Client: The target is a DUF4411 family protein from Pseudomonadota: MLVIDASSIIFAWDNYPIDQFPGLWEWLSSDIDKQNLSMSEVALEEVGAVCPECADWLVNQNIKNIHINERIIKTSKDIANLFGLKDHKFNGSGVDENDIFIIATAKVVGKGLISNEAEQPSPPKEIRNSKIPLVCKHPLVSVKCQNFLEHLKSSGAVFR

The starting binder is this nanobody, numbered sequentially along its chain: QVQLQESGGGLVQAGGSLRLSCAASGSISDIFLMGWYRQAPGKQREFVAISLTKLRKYAGSVKGRFTISRDNAKNTVYLQMNSLEPEDTAVYYCNVDTYDGDYWGQGTQVTVSA

Co-folded model of the target and the binder:
């Protein structure tokens, strides 16, 4: 079971319209039915705020919604501290509060994360500018991170 | 040392409103979140609402009825509780979670009568 972030599913919704790519969305629906795909509560709420039709589709497919709990809260605090984000130092160049909670959700449930965020080929000058893939790779985080295309390729799915 | 002063609890009829306040004082360092938890008799303490810098989250049972807010200048968190139901009856605890320590209030009783 993988946890998917909000931007990855929104990108798919906007760029692969369901009426023109029915096979892709049938595959995603099957992936959800097989319990291969889940979302954190934070991510699903973000989709609802930005893209209500996408959120409605996800809810109608019965995607697993992983609710915030005390373990996720404590893990989020630890990750924020590791990346210099205490003192409200979110600056738009690295992970934001929602990203921290999404990564923490994946860590707490012991699953990988799907994110289309680009890998950083070298460490940023300031650790608070770390993006989702780099945060996930940190030894004290250790969340396997892959993008949506990597997930699709690993499934072997073919759309006709 | 952080001291928490809670206020605003009491007895209210179903459908009514209450506003809880929690003021933090003392040696306050970097606050991660401020929040509210509750414990009904014979039940485990449960999450009600939390407030970070921008992120606000609510338990499903209170979403749409309760609103958390903060006054960072006063290190005070509020819980506006509207449309109260008898199931909301509990001791409500303020939580201030800092990067140096996790602090809890003594609790304030909220009782919602039918």
């Amino acid at each position: 079971m993988l946890v998917i972030d909000a931007s990855s599913i929104i990108f798919a919704w906007d760029n692969y319209p369901i009426d023109q790519f029915p096979g892709l969305w049938e595959w995603l629906s099957s992936d959800i039915d097989k319990q291969n795909l889940s979302m954190s509560e934070v991510a699903l709420e973000e989709v609802g705020a930005v893209c209500p039709e996408c959120a409605d589709w996800l809810v109608n497919q019965n995607i697993k919604n992983i609710h915030i709990n005390e373990r996720i809260i404590k893990t989020s605090k630890d990750i924020a501290n590791l990346f210099g984000l205490k003192d409200h130092k979110f600056n738009g160049s690295g992970v934001d509060e929602n990203d921290i909670f999404i990564i923490a959700t994946a860590k707490v449930v012991g699953k990988g994360l799907i994110s289309n965020e680009a890998e950083q080929p070298s460490p940023p000058k300031e650790i608070r500018n770390s993006k989702i893939p780099l945060v996930c790779k940190h030894p004290l985080v250790s969340v396997k991170c892959q993008n949506f295309l990597e997930h699709l390729k690993s499934s072997g799915a073919v759309f006709r | 040392q952080v001291q928490l002063q809670e206020s605003g609890g009491g007895l209210v009829q179903a459908g009514g409103s209450l506003r809880l306040s929690c003021a933090a004082s003392g040696s306050i360092s970097d606050i991660f979140l401020m929040g509210w938890y509750r414990q009904a008799p014979g039940k485990q303490r449960e999450f009600v609402a939390i407030s970070l810098t921008k992120l606000r989250k609510y338990a499903g049972s209170v979403k749409g009825r309760f609103t958390i807010s903060r006054d960072n200048a006063k290190n005070t968190v509020y819980l506006q509780m509207n449309s109260l139901e008898p199931e909301d009856t509990a001791v409500y605890y303020c939580n201030v979670d800092t990067y140096d320590g996790d602090y809890w209030g003594q609790g304030t009783q909220v009782t919602v009568s039918a």

Consultant: Every structure and binding outcome discussed here is a computer prediction rather than a measurement.

Client: The first step is Lys57→Leu in the binder's CDR2. The lysine forms a salt bridge with target Glu45 and rests against Ile68. What happens?

Consultant: The swap is predicted to strengthen binding, and this design becomes the reference for comparison. Leucine meets target Val42, Ile68 and Phe101, so covering this hydrophobic patch probably outweighs the salt bridge.

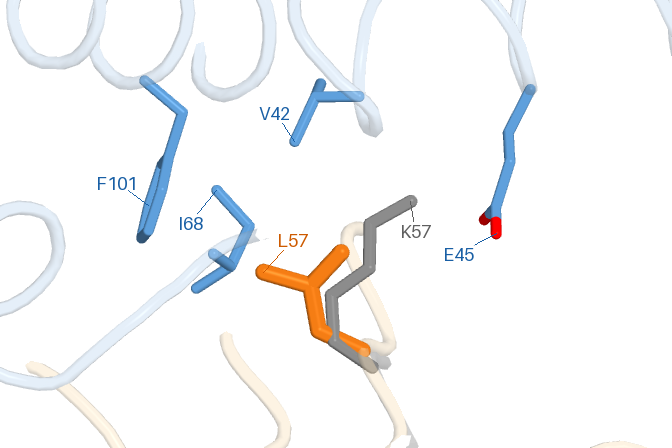
Lys57→Leu, with the old side chain gray, the new one orange, and target Val42, Glu45, Ile68 and Phe101 blue. The close-ups each come from a single predicted structure, whose polar contacts are dashed; a bond that most other predictions lack is treated as absent in the text.

Client: Binder Thr53, also in CDR2, hydrogen-bonds to target His88 and Glu97. What about Thr53→Pro?

Consultant: Predicted affinity is about the same, so the reference stays. Proline loses those bonds but still leans on His88, which gains a possibly compensating backbone hydrogen bond with binder Ile31.

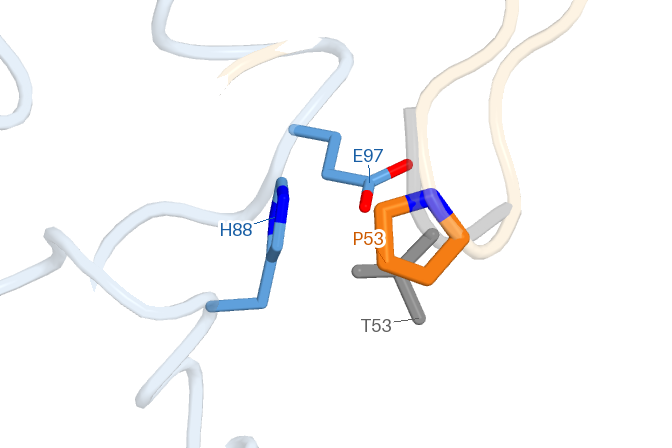
Thr53→Pro beside target His88 and Glu97.

Client: Next door, binder Lys54 has a backbone hydrogen bond with target Glu97. Does Lys54→Glu matter?

Consultant: It leaves predicted binding essentially unchanged and is not kept. The bond survives the charge reversal, presumably because it relies on the main chain.

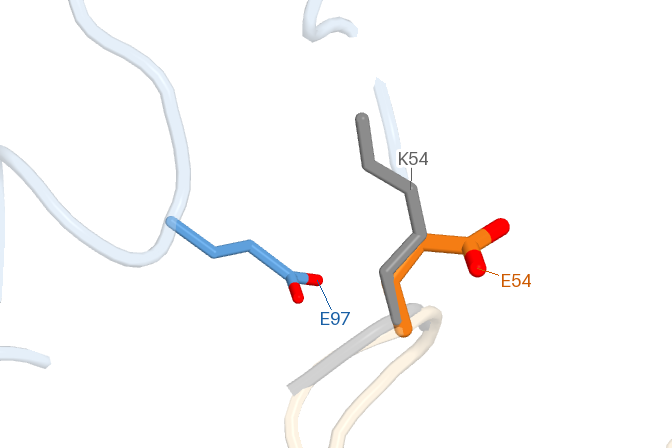
Lys54→Glu beside target Glu97.

Client: In CDR1, Phe32 lies against target Ser76, Lys77 and Phe101. How does Phe32→Lys fare?

Consultant: Predicted affinity is far lower. The binder shifts, the lysine settles against target His88, and binder Thr53 loses hydrogen bonds to target His88 and Glu97. A charged side chain seems a poor substitute for this nonpolar support.

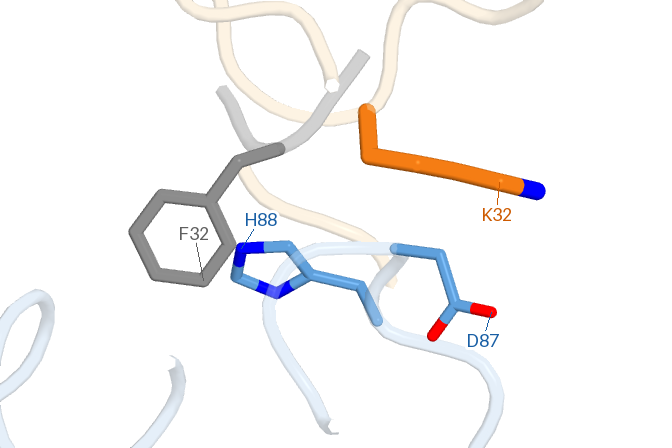
Phe32→Lys near target Asp87 and His88, with the old binder laid onto the new pose.

Client: Leu52 in CDR2 touches target Glu97 and Phe101. What does Leu52→Lys do?

Consultant: It is predicted to weaken binding greatly. Lysine forms a salt bridge with Glu97, but binder residues 53 to 55 lose their backbone hydrogen bonds to that glutamate. The new charge pair apparently cannot replace the loop's grip.

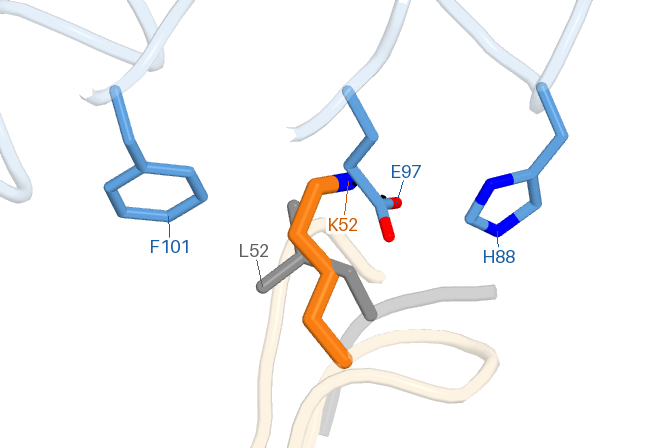
Leu52→Lys among target His88, Glu97 and Phe101.

Client: What about Ile50→Gly + Tyr99→Ile? Ile50 in CDR2 contacts target Ile73, while Tyr99 in CDR3 spans target Lys77, Asn81 and Lys86.

Consultant: Predicted affinity hardly moves, and neither swap is kept. Glycine has no lasting contact, and isoleucine only grazes Lys86. New hydrogen bonds from binder Ile31 and Thr53 to target Asp87 may offset the losses, but the swaps' effects cannot be separated.

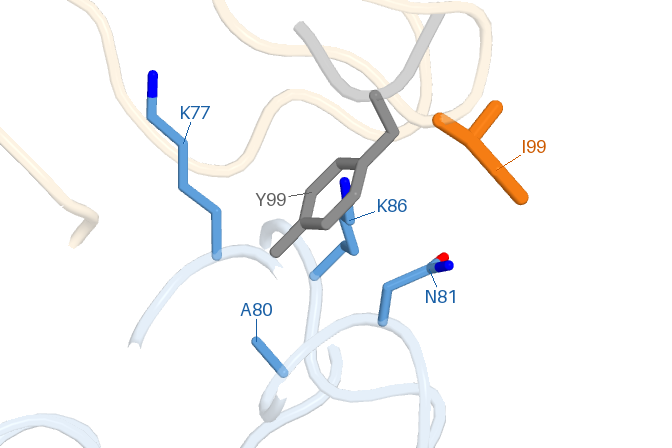
Tyr99→Ile near target Lys77, Ala80, Asn81 and Lys86.

Client: Back at the binder's ring against target Ser76, Lys77 and Phe101, what comes of Phe32→Leu?

Consultant: Binding is predicted to stay about level, so phenylalanine remains. Leucine finds target Lys77, Ala80 and Lys86, suggesting that a sizeable hydrophobic side chain can serve here without being aromatic.

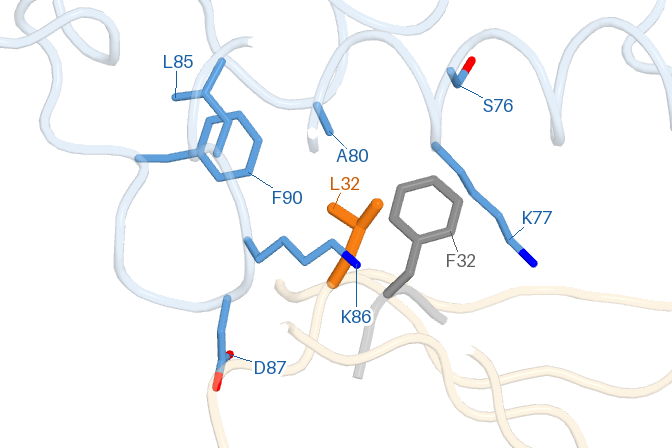
Phe32→Leu with target residues including Ser76, Lys77, Ala80 and Lys86.

Client: The next step is Leu57→Ile + Tyr58→Asp in CDR2. The leucine covers target Val42, Ile68 and Phe101, and the tyrosine just brushes Glu41.

Consultant: Predicted affinity is higher, and both swaps enter the reference. The new residues have the same partners as the old, while binder Leu55 now reaches target Val42. The patch may fit more snugly, but the contacts do not show which swap is responsible.

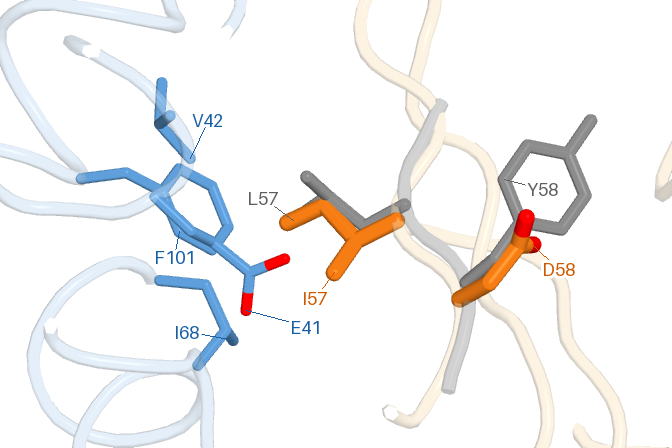
Leu57→Ile + Tyr58→Asp beside target Glu41, Val42, Ile68 and Phe101.

Client: And Leu52→Asn, where the binder's leucine sits against target Glu97 and Phe101?

Consultant: That is predicted to weaken binding. Asparagine keeps Glu97 but loses Phe101, and the binder changes position. A polar amide is probably a poorer partner for that ring.

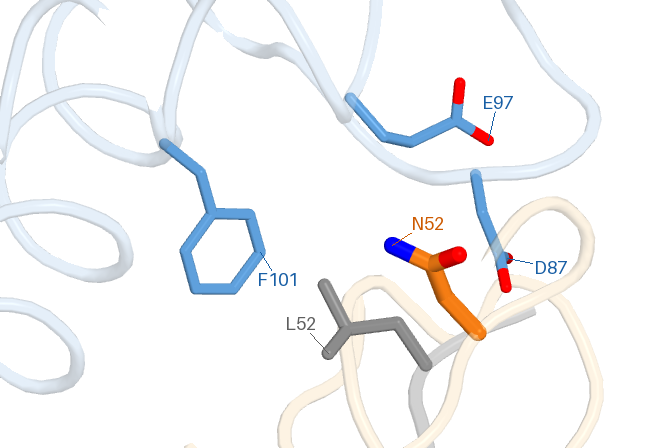
Leu52→Asn near target Asp87, Glu97 and Phe101.

Client: Thr53→Ile removes the binder hydroxyl beside its hydrogen-bond partners, target His88 and Glu97. What follows?

Consultant: No real change in predicted affinity, so threonine stays. Isoleucine rests on His88 and keeps the backbone bond to Glu97, so the hydroxyl looks dispensable.

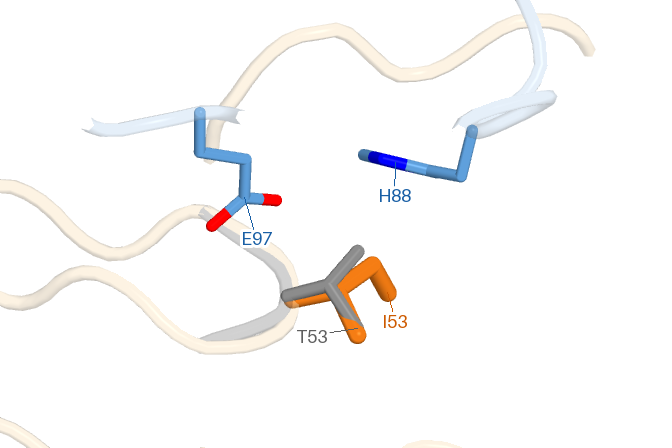
Thr53→Ile beside target His88 and Glu97.

Client: Binder Ile57 now covers target Val42, Ile68 and Phe101. How about Ile57→Val?

Consultant: Predicted binding is comparable, and the reference holds. The shorter valine reaches only Ile68, which suggests some latitude in size among hydrophobic residues here.

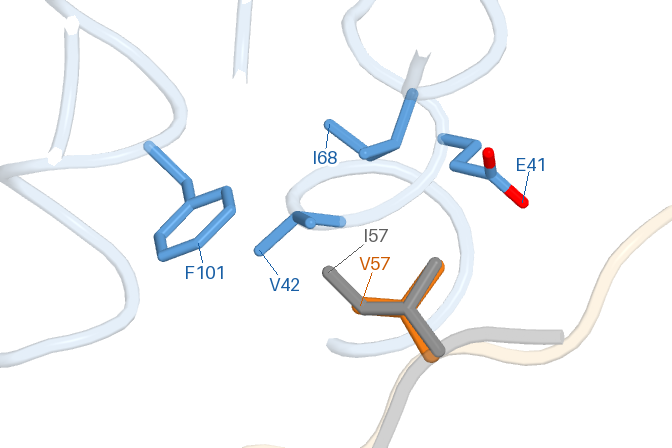
Ile57→Val with target Glu41, Val42, Ile68 and Phe101.

Client: What of Asp30→Gln + Thr53→Pro? Asp30 in CDR1 sits near the like-charged target Asp87, and binder Thr53 bonds to target His88 and Glu97.

Consultant: Together they are predicted to weaken binding. Glutamine removes the like-charge pairing but only skims target Lys86, and proline scarcely reaches His88 or Glu97. Proline alone is tolerated in an earlier reference, so the cost could lie with glutamine, the combination or the changed background.

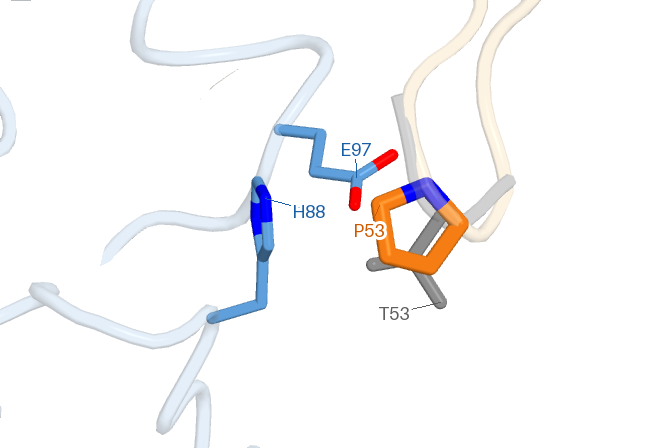
Thr53→Pro next to target His88 and Glu97.

Client: Binder Tyr99 still lies along target Lys77, Asn81 and Lys86. What does Tyr99→Val bring?

Consultant: Higher predicted affinity, making this the new reference. Valine nestles against target Lys86 and Asp87, while binder Phe32 trades target Ser76 and Phe101 for Ala80 and Lys86. The smaller residue may let the binder settle closer to this target loop.

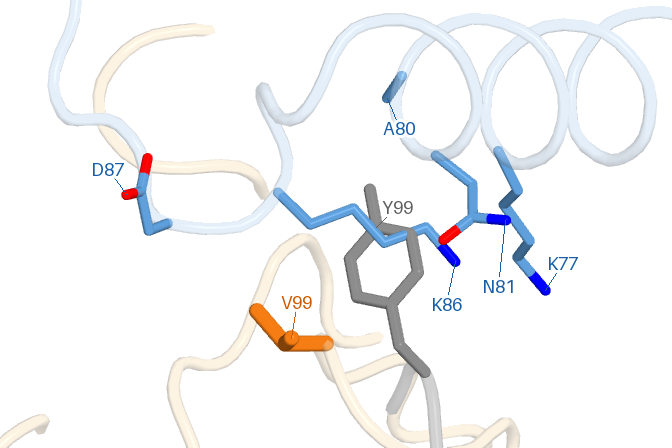
Tyr99→Val near target Lys77, Ala80, Asn81, Lys86 and Asp87.

Client: Then comes Phe32→Val + Leu52→Ile. The phenylalanine now contacts target Lys77, Ala80 and Lys86, and the leucine target Glu97 and Phe101.

Consultant: Predicted affinity is much lower. Valine touches target Asp87 and His88 instead, and isoleucine keeps only Phe101. Both branch close to the backbone and may fill these spaces poorly, though either could account for the loss.

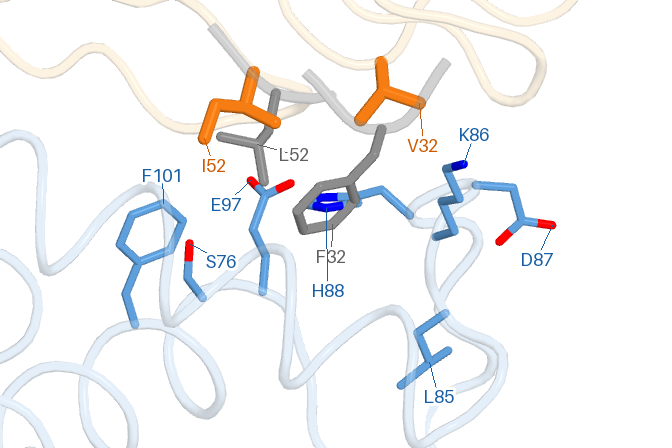
Phe32→Val + Leu52→Ile with target residues including Asp87, His88, Glu97 and Phe101.

Client: Leu33 in CDR1 leans on target Lys77. What happens with Leu33→Tyr?

Consultant: The swap is predicted to weaken binding sharply. Tyrosine adds a hydrogen bond to target Ser76 and contact with His88, but binder Asn95 and Asp102 lose their polar links to target Lys77. The larger ring probably disturbs its neighbours.

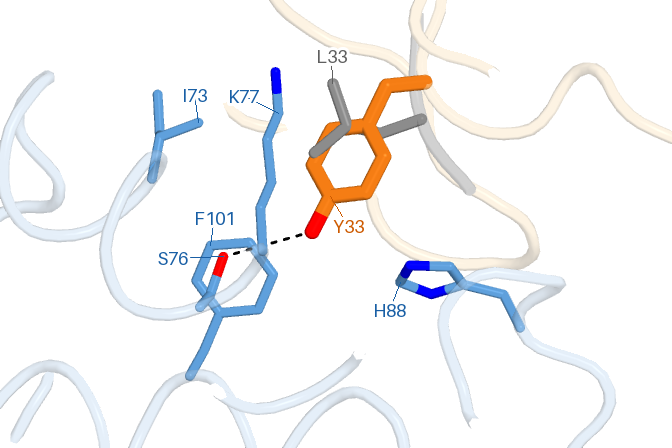
Leu33→Tyr among target Ile73, Ser76, Lys77, His88 and Phe101.

Client: And Leu52→Phe + Asp102→Pro? The leucine meets target Glu97 and Phe101, and Asp102 in CDR3 forms a salt bridge with target Lys77.

Consultant: This pair has far lower predicted affinity. Phenylalanine keeps leucine's partners and adds target His88, while proline holds no stable contact. Crowding, the lost salt bridge or a stiffened CDR3 could each contribute.

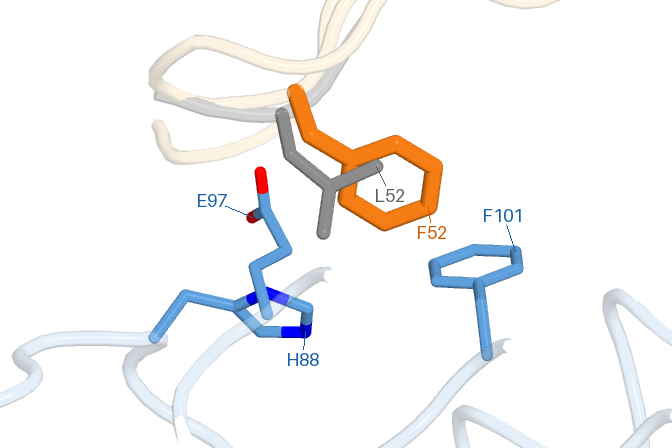
Leu52→Phe beside target His88, Glu97 and Phe101.

Client: What about Leu52→His, at that same spot against target Glu97 and Phe101?

Consultant: It is predicted to weaken binding severely. Histidine hydrogen-bonds to target His88 and Glu97 and touches Phe90, but leaves Phe101, and binder Thr53 and Leu55 lose their backbone bonds to target Glu97. As with lysine, the side chain seems to compete with its own loop.

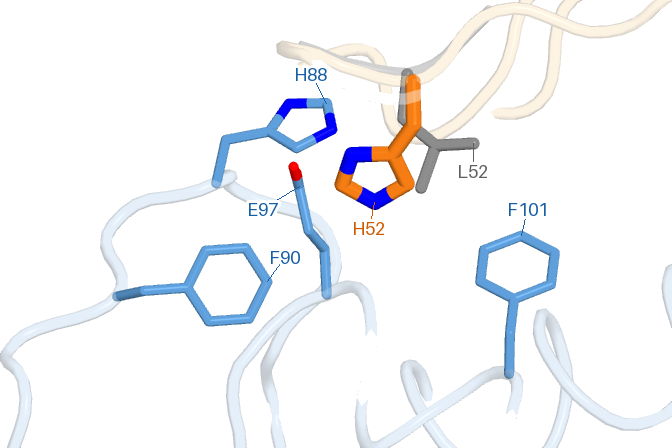
Leu52→His among target His88, Phe90, Glu97 and Phe101.

Client: How does Leu33→Ile go, given the leucine's contact with target Lys77?

Consultant: Predicted affinity is much the same, and leucine stays. Isoleucine preserves that contact, as might be expected from its similar size and chemistry.

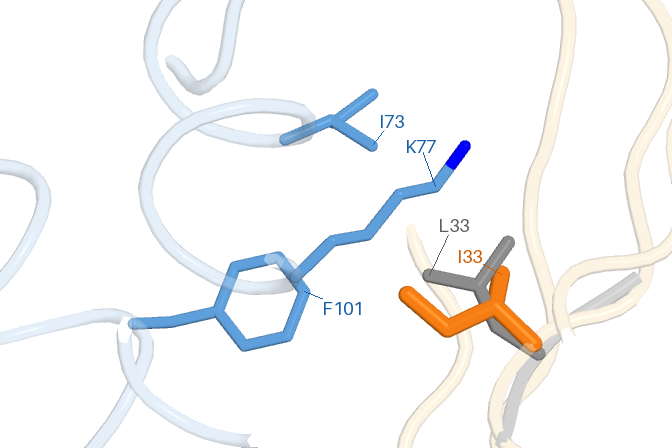
Leu33→Ile near target Ile73, Lys77 and Phe101.

Client: Which design comes out best overall?

Consultant: The one carrying Lys57→Ile + Tyr58→Asp + Tyr99→Val, whose predicted interface is confident and whose predicted affinity is far higher than at the start: QVQLQESGGGLVQAGGSLRLSCAASGSISDIFLMGWYRQAPGKQREFVAISLTKLRIDAGSVKGRFTISRDNAKNTVYLQMNSLEPEDTAVYYCNVDTVDGDYWGQGTQVTVSA

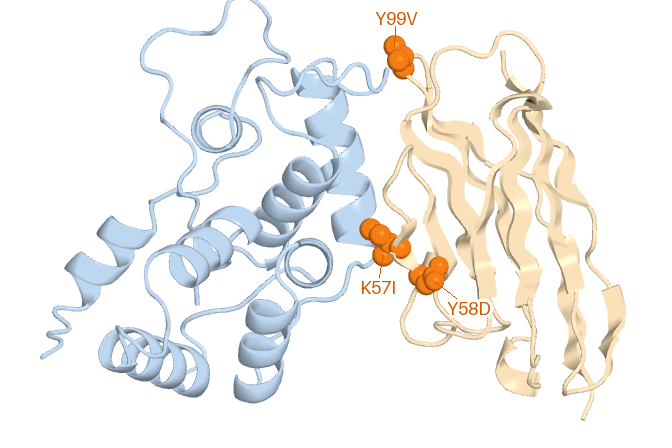
The whole final complex, with the target pale blue, the binder pale orange and side chains that differ from the start as orange spheres.

Client: So what does this target want from a binder?

Consultant: The predictions favor hydrophobic cover for target Val42, Ile68 and Phe101, supplied by binder Leu55 and an aliphatic residue at 57. They also favor leucine at binder position 52, which touches target Phe101 while leaving the backbone of binder residues 53 to 55 free to hold target Glu97. The side chains at 53 and 54 are more forgiving.

Elsewhere on the binder, they favor phenylalanine or leucine at 32, leucine or isoleucine at 33, and valine over tyrosine at 99. These cover the target's surface from Lys77 to Asp87, while binder Asn95 and Asp102 give target Lys77 polar partners.

The predictions argue against lysine at 32, a bulky tyrosine at 33, and polar or charged residues at 52. Isoleucine and phenylalanine at 52 are suspect too, though they appear only in paired swaps. A new hydrogen bond or salt bridge is not expected to help when it displaces the existing ones around target Glu97 or Lys77.